# Nanobody substitutions against glycine cleavage system H protein

The target was glycine cleavage system H protein from Flavobacteriaceae.

Target sequence: MLQVPKNRYYTKDHLWLQKIGIYDFYVGITDFGQKELGTIDLIELTPKKKLLKEGTSWGVVYGINNILNLMTPFDCVILERNEELQKHITYINTAPYKYWFAILSSKIETASLLTYQEYKELTQ

Starting nanobody, numbered sequentially along the chain: EVQLVESGGGLVQTGDSLRLSCAASGSISDDVIMAWFRQAPGKQRELVARVIGEDDTAYADFAKVRFTISRDTAKQTVYLQMSSLRPEDTAVYYCAVARGSRTYWGQGTQVTVSS

Folding the sequences together gives this model.
Amino acid sequence: MLQVPKNRYYTKDHLWLQKIGIYDFYVGITDFGQKELGTIDLIELTPKKKLLKEGTSWGVVYGINNILNLMTPFDCVILERNEELQKHITYINTAPYKYWFAILSSKIETASLLTYQEYKELTQ
Amino acid sequence: EVQLVESGGGLVQTGDSLRLSCAASGSISDDVIMAWFRQAPGKQRELVARVIGEDDTAYADFAKVRFTISRDTAKQTVYLQMSSLRPEDTAVYYCAVARGSRTYWGQGTQVTVSS
Repeated sequence: MLQVPKNRYYTKDHLWLQKIGIYDFYVGITDFGQKELGTIDLIELTPKKKLLKEGTSWGVVYGINNILNLMTPFDCVILERNEELQKHITYINTAPYKYWFAILSSKIETASLLTYQEYKELTQ
Repeated sequence: EVQLVESGGGLVQTGDSLRLSCAASGSISDDVIMAWFRQAPGKQRELVARVIGEDDTAYADFAKVRFTISRDTAKQTVYLQMSSLRPEDTAVYYCAVARGSRTYWGQGTQVTVSS
């Protein structure tokens, strides 16, 4: 059974976003995303903060079944990366909503993101 | 659509070297991720090495010293040079290309390292 928390926003590329400030979001991969990857071997996140245009890669996750390229869902800045993520790699498979990958900053309106219901319909 | 064909596998002895090739058909951009994975008998598939673009490389810990990934962009081909092979390197080696959210896999090539 796939988990889709109600209090977050989603993208079609299997990211979850949790608002933590006026412009700031935790971002990670969804339960569906981690299931498509299978066991995760490696996570690589971009080393520097930059203004990134929508659709720019900010990281890559390598699983036994797939490679997931982490694409910015909108124009944003990467404020922080979770430097401890590789040390907790197996927990991403079991608790994907607990382990964020990055903090993004953007003036995007959340109405442009998927609700949990829309994401459930996308992934069923 | 991208199709991948691996070659260069075979039966070798401990200490030998082997070069794997993976040719991609179809159009791929210079910024795609190309990778080698392997699956040993009874084990899960695991990442060996990857290259992003022309020369941004990374390796699994077991591969860092003995294996080299490289890419010929003009031929749309990725290589895995394997040196100092050991019996535990025995596996089917798979080429993968990631483009956006889509991953394409080859059929695999068998590498067998005898004692």

All structures and binding effects described here came from computation rather than measurement.

## CDR3 and its neighbors

A35->I + T103->F in the binder gave a variant predicted to bind far more poorly than the starting design, which served as the reference. Binder T103 had rested against target N66 and hydrogen-bonded to the backbone of target I67, which binder A35 only grazed. Phenylalanine has no hydroxyl for such bonding, but the variant could not be placed reliably on the target, leaving the cause uncertain.

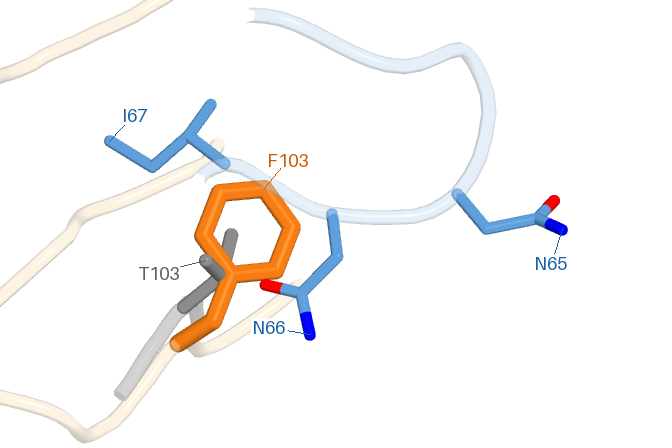
T103->F beside target N65, N66 and I67, with the old side chain gray, the new one orange and target residues blue. Throughout, dashed lines are the polar contacts of just the one model drawn; only those that persist from model to model count as bonds in the text.

A35->S + R50->I + A98->G + S101->G was likely a large setback, with no dependable binding mode predicted. In the reference, binder R50 formed a salt bridge with target E44 and both hydrogen-bonded to and lay against target Y62. Isoleucine could supply neither polar interaction, while glycine removed the methyl group with which binder A98 met target I67. Either loss may have mattered.

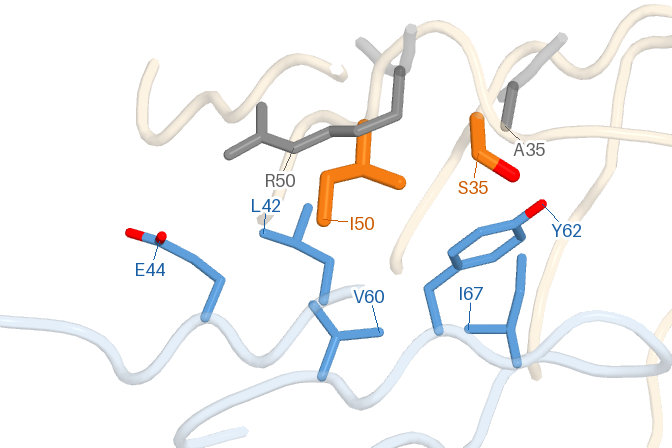
R50->I and A35->S with target L42, E44, V60, Y62 and I67.

With S101->T + T103->Q engineered into the binder, the target was predicted to find it a looser partner. Binder T101 made fuller contact with target D13 than serine had, and Q103 kept the old contacts while adding a hydrogen bond to target N66. However, binder R45 lost its hydrogen bond to the backbone of target I64, so the local gains may have come at a cost elsewhere.

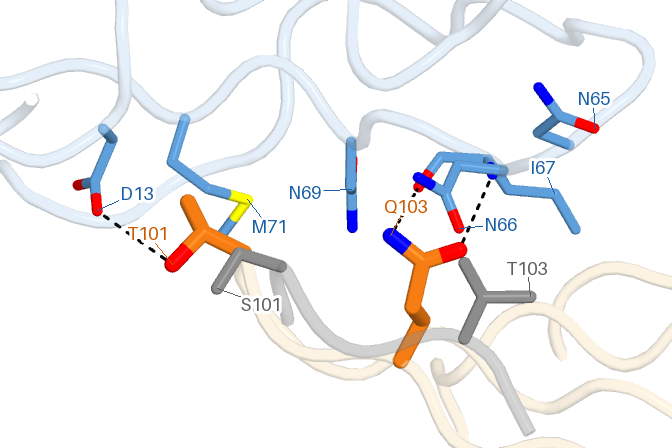
T103->Q and S101->T near target D13, N66 and I67.

Modeling suggested that, upon A98->L + T103->Q, the binder lost much of its affinity, and no credible complex emerged. The preceding variant had retained a defined pose with Q103, casting suspicion on the leucine. Binder A98 already sat against target I67, and a larger side chain may have crowded it.

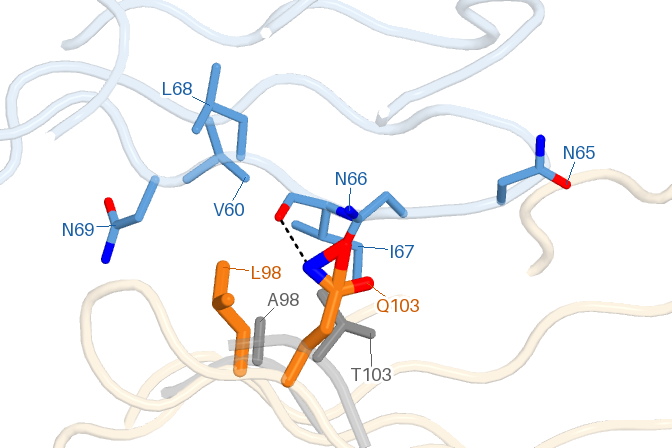
T103->Q and A98->L beside the target stretch from N65 to N69.

G100->Q + T103->L made for a much poorer predicted binder than the reference, with an unresolved pose. Binder G100 had only brushed target N69. Leucine removed the polar group next to target N66 and I67, a plausible cost, although the two substitutions could not be separated.

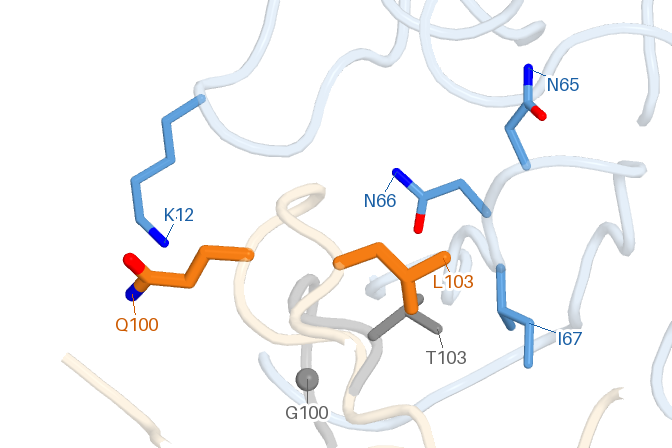
T103->L and G100->Q with target K12, N65, N66 and I67.

## The acidic target residues E44 and D13

R50->W + A58->P + G100->D + S101->N was predicted to be a severe setback, leaving no trustworthy pose. Tryptophan might stack on target Y62, but it could not replace arginine's charge opposite target E44. The other three binder positions had made only marginal contacts, though proline could also have strained the backbone.

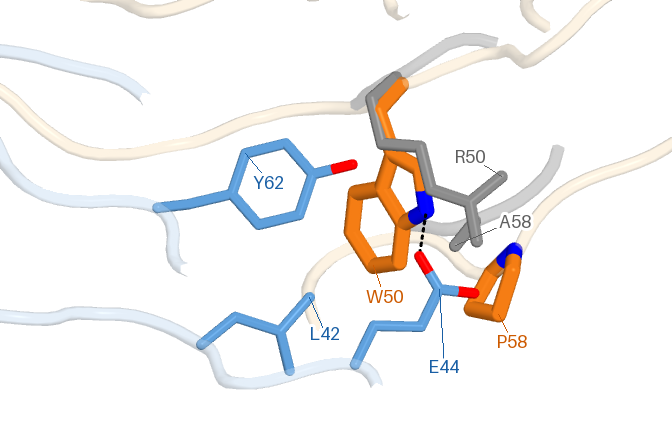
R50->W and A58->P near target L42, E44 and Y62.

Given S101->K + T103->A, the target was expected to hold the binder more loosely. Binder K101 reached target D13 and formed a salt bridge, whereas A103 lost the hydrogen bond to the target I67 backbone and drew back from target N66. The new charge pair apparently did not repay the loss.

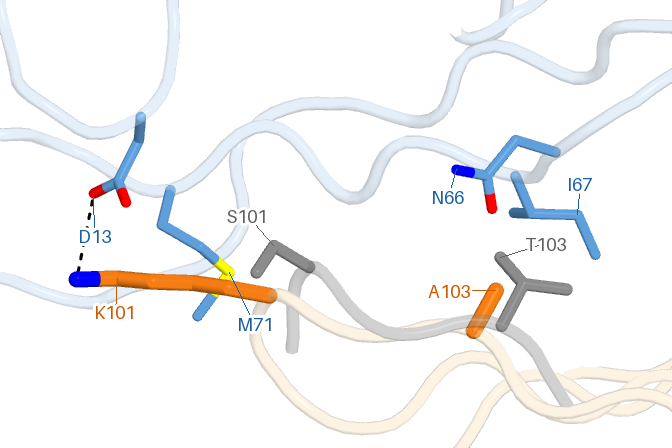
T103->A and S101->K with target D13, N66, I67 and M71.

Upon R50->Y + G100->R, modeled affinity fell sharply and the binder had no well-defined placement. Tyrosine offered a ring and a hydroxyl but no charge for target E44. An arginine in CDR3 did not rescue the variant, consistent with a need for positive charge specifically at binder position 50.

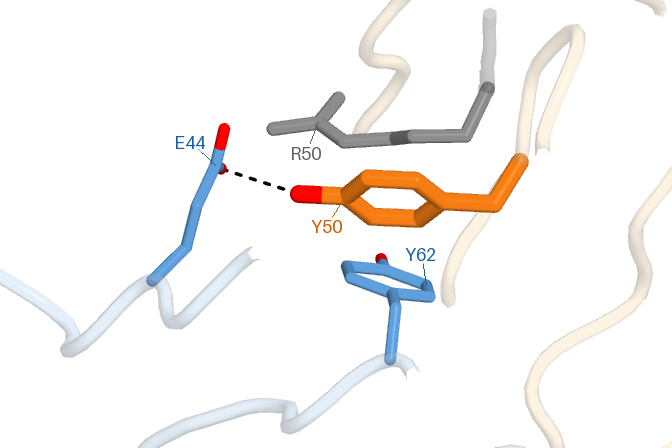
R50->Y beside target E44 and Y62.

## Around target V60 and I67

I33->K + A96->I + G100->T + T103->Q yielded a binder likely far weaker than the reference, and its predicted pose was unreliable. Binder I33 had lain against target V60 and N69, while A96 just reached target I67. A charge beside valine or added bulk beside isoleucine could have disturbed this largely nonpolar patch, but neither was tested alone.

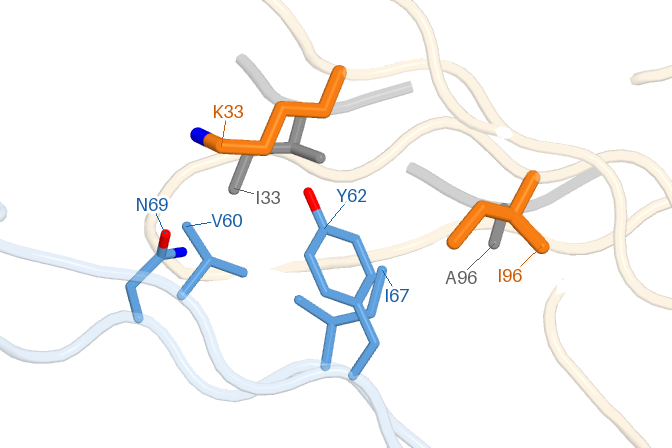
I33->K and A96->I with target V60, Y62, I67 and N69.

I52->R + G53->S + S101->N + T103->Y was a wash in predicted binding, and the reference stood. Binder N101 hydrogen-bonded to target N69 and, backbone to backbone, to target I67. Binder Y103 spread across target N65, N66 and I67, so a large ring could be accommodated here, while R52 and S53 contributed little contact. Binder L47 gained target D41, but I33 left target V60, F37 left target I67, and W105 lost its hydrogen bond to the target N65 backbone. Gains and losses seemed to cancel.

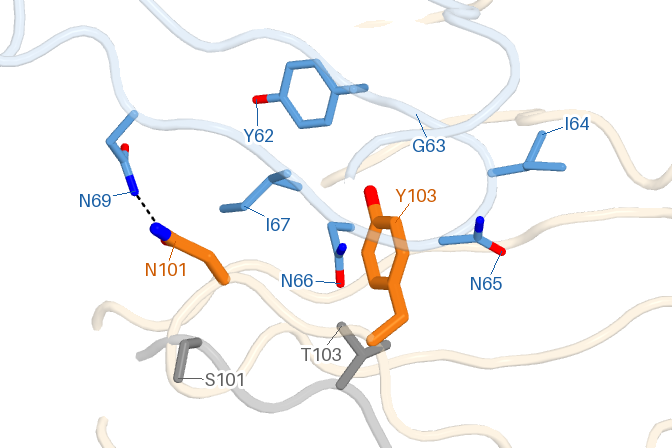
T103->Y and S101->N along target Y62 to I67 and N69, with the old binder laid onto the new pose.

## CDR2 and the CDR3 tip

With R50->M + S101->D installed, the binder was predicted to be a much looser partner, lacking any convincing pose. Methionine kept a long side chain but gave up the charge facing target E44, and aspartate put a negative charge near target D13. Every variant lacking binder R50 had fared this badly, although each carried other substitutions.

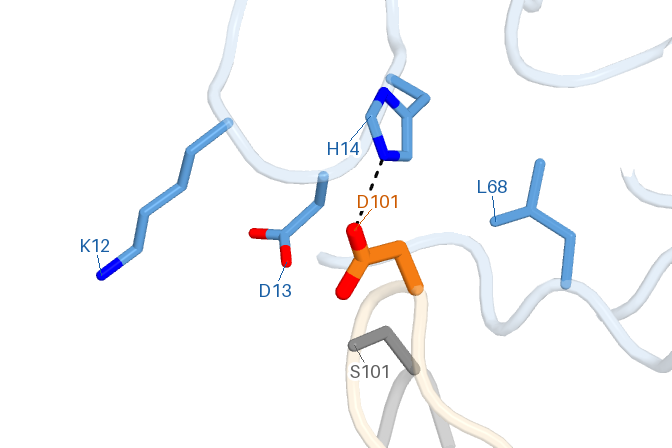
S101->D near target K12, D13, H14 and L68.

Modeling indicated that, upon S101->N + R102->I, the binder gained affinity, and this variant became the reference. Where serine had merely skimmed target D13, binder N101 hydrogen-bonded to it and to the backbone of target N69, and nestled against target L68. A neutral amide can both donate and accept hydrogen bonds, which probably suited this spot. Binder position 102 made no lasting contact before or after, though an indirect contribution remained possible.

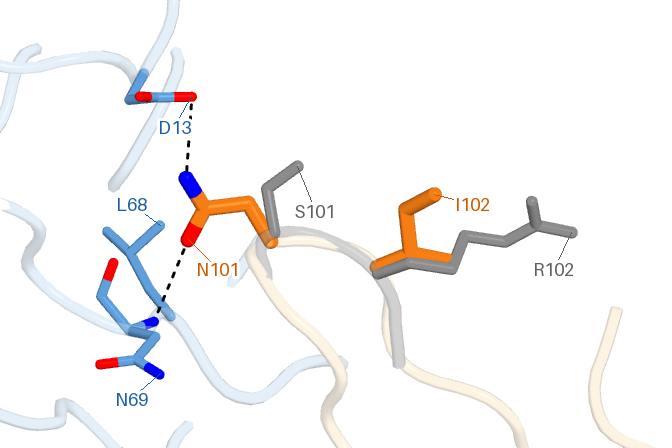
S101->N and R102->I with target D13, L68 and N69.

## The CDR1 and CDR3 contacts with target I67 and N69

I33->Y + I52->M produced a far poorer predicted binder than the new reference. Binder I33 there touched target V60, Y62 and I67, whereas tyrosine kept only the first two. Binder M52 lost isoleucine's faint contact with target Y62, and a new hydrogen bond from the binder G100 backbone to target N69 did not compensate. A flat ring may have fitted this patch less well than a branched chain.

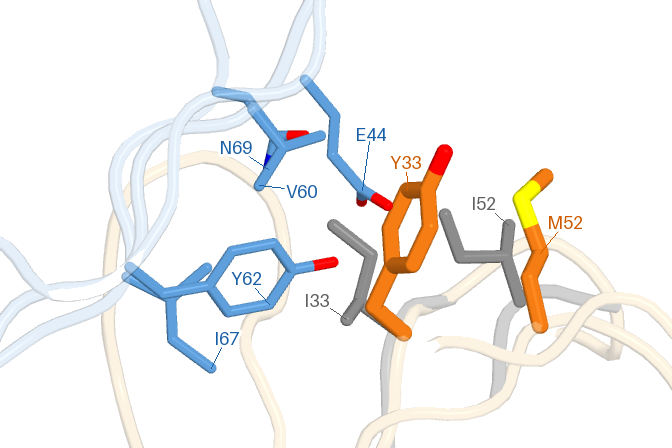
I33->Y and I52->M with target E44, V60, Y62, I67 and N69.

R99->D + T103->N was likely an improvement in computed binding and was carried forward as the reference. Binder N103 preserved the hydrogen bonds that threonine made in the previous reference, to target N66 and the target I67 backbone, while shifting its close contact from N66 to I67. Binder N101 also settled against target N69. Neither residue at binder position 99 engaged the target steadily, so the contacts could not reveal what the charge reversal contributed.

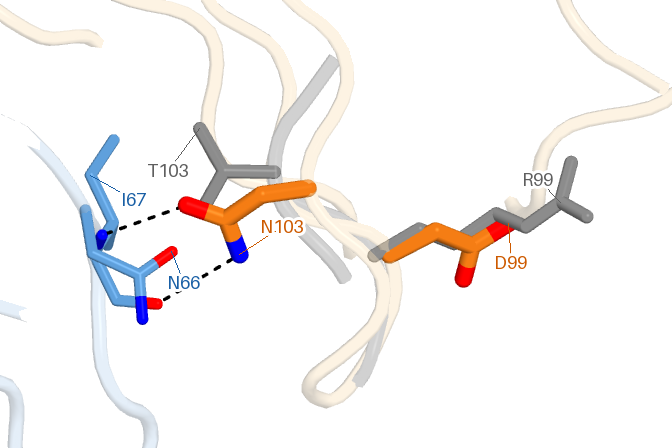
T103->N and R99->D with target N66 and I67.

Once V32->A + I52->P + A58->G + G100->Q was introduced, the target was predicted to find the binder a tighter partner, and the reference changed again. Binder A32 and G58 made no steady contact, and P52 was only at the fringe of target V60 and Y62. Binder Q100 grazed target N69 and M71, giving up glycine's backbone hydrogen bond to N69.

The gains lay elsewhere: binder I33 reached target N69, N103 closed on target N66, and R50 met target L42 while losing its hydrogen bond to target Y62. The loops may have settled differently, but no single substitution could be credited. Q100 had earlier appeared in a much weaker predicted binder, a reminder that grouped substitutions are judged together.

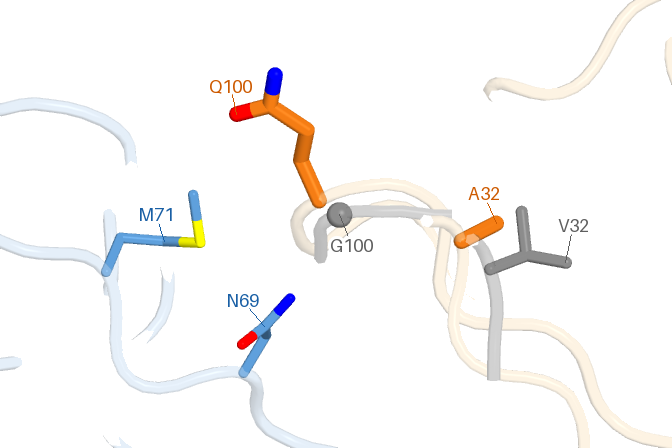
G100->Q and V32->A with target N69 and M71.

Modeling suggested that I33->V + N101->E cost the binder affinity, and the reference was kept. The shorter binder V33 still met target V60 and Y62 but no longer reached target I67 or N69. Binder E101 exchanged asparagine's hydrogen bonds for a salt bridge with target K12, bringing its negative charge close to target D13. Lost packing and charge repulsion probably outweighed that bridge and a new contact between binder W105 and target N66.

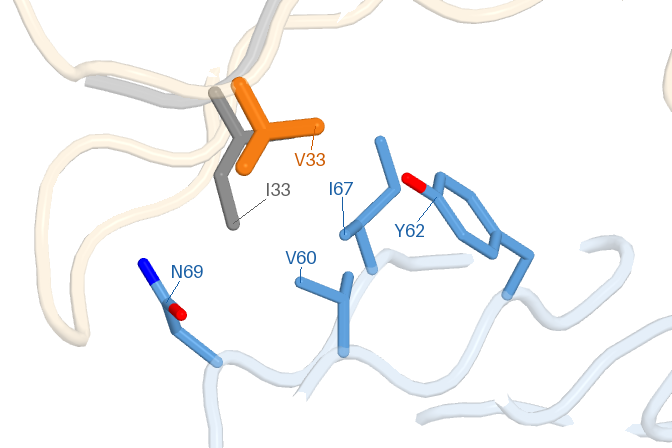
I33->V beside target V60, Y62, I67 and N69.

## What this target wants from a binder

The best design carried V32->A + I52->P + A58->G + R99->D + G100->Q + S101->N + R102->I + T103->N. It was predicted to bind far better than the start, with a confidently modeled interface.

Final sequence: EVQLVESGGGLVQTGDSLRLSCAASGSISDDAIMAWFRQAPGKQRELVARVPGEDDTGYADFAKVRFTISRDTAKQTVYLQMSSLRPEDTAVYYCAVADQNINYWGQGTQVTVSS

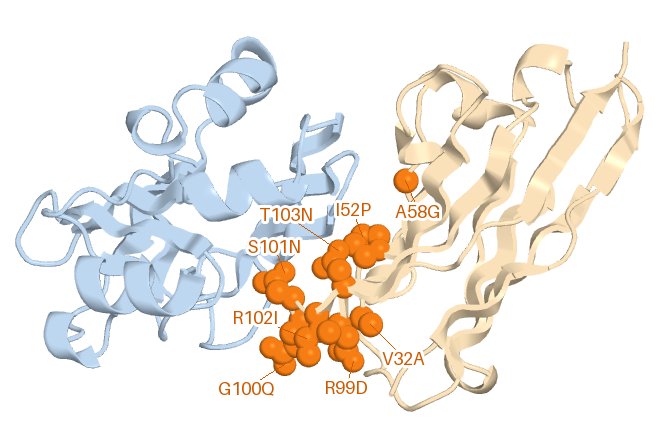
The whole final complex, with the target pale blue, the binder pale orange and side chains differing from the start as orange spheres.

The predictions favored a nonpolar center on target I67, formed by binder F37, a small A98 and a branched I33 long enough to span target V60, Y62, I67 and N69. Beside it, they favored arginine at binder position 50, paired with target E44 and lying against target L42 and Y62. The unchanged framework completed the surface, with binder Q44 and R45 at target I64, L47 at target D41, L42 and Y62, and W105 at target N65.

In CDR3, the predictions favored short, neutral amides: binder N101 bonding to target D13 and the N69 backbone, and N103 bonding to target N66 and the I67 backbone. With the caution that no substitution was tested alone, they argued against replacing binder R50 or I33, enlarging A98, stripping the polar group from position 103, or placing an acid at position 101 beside target D13.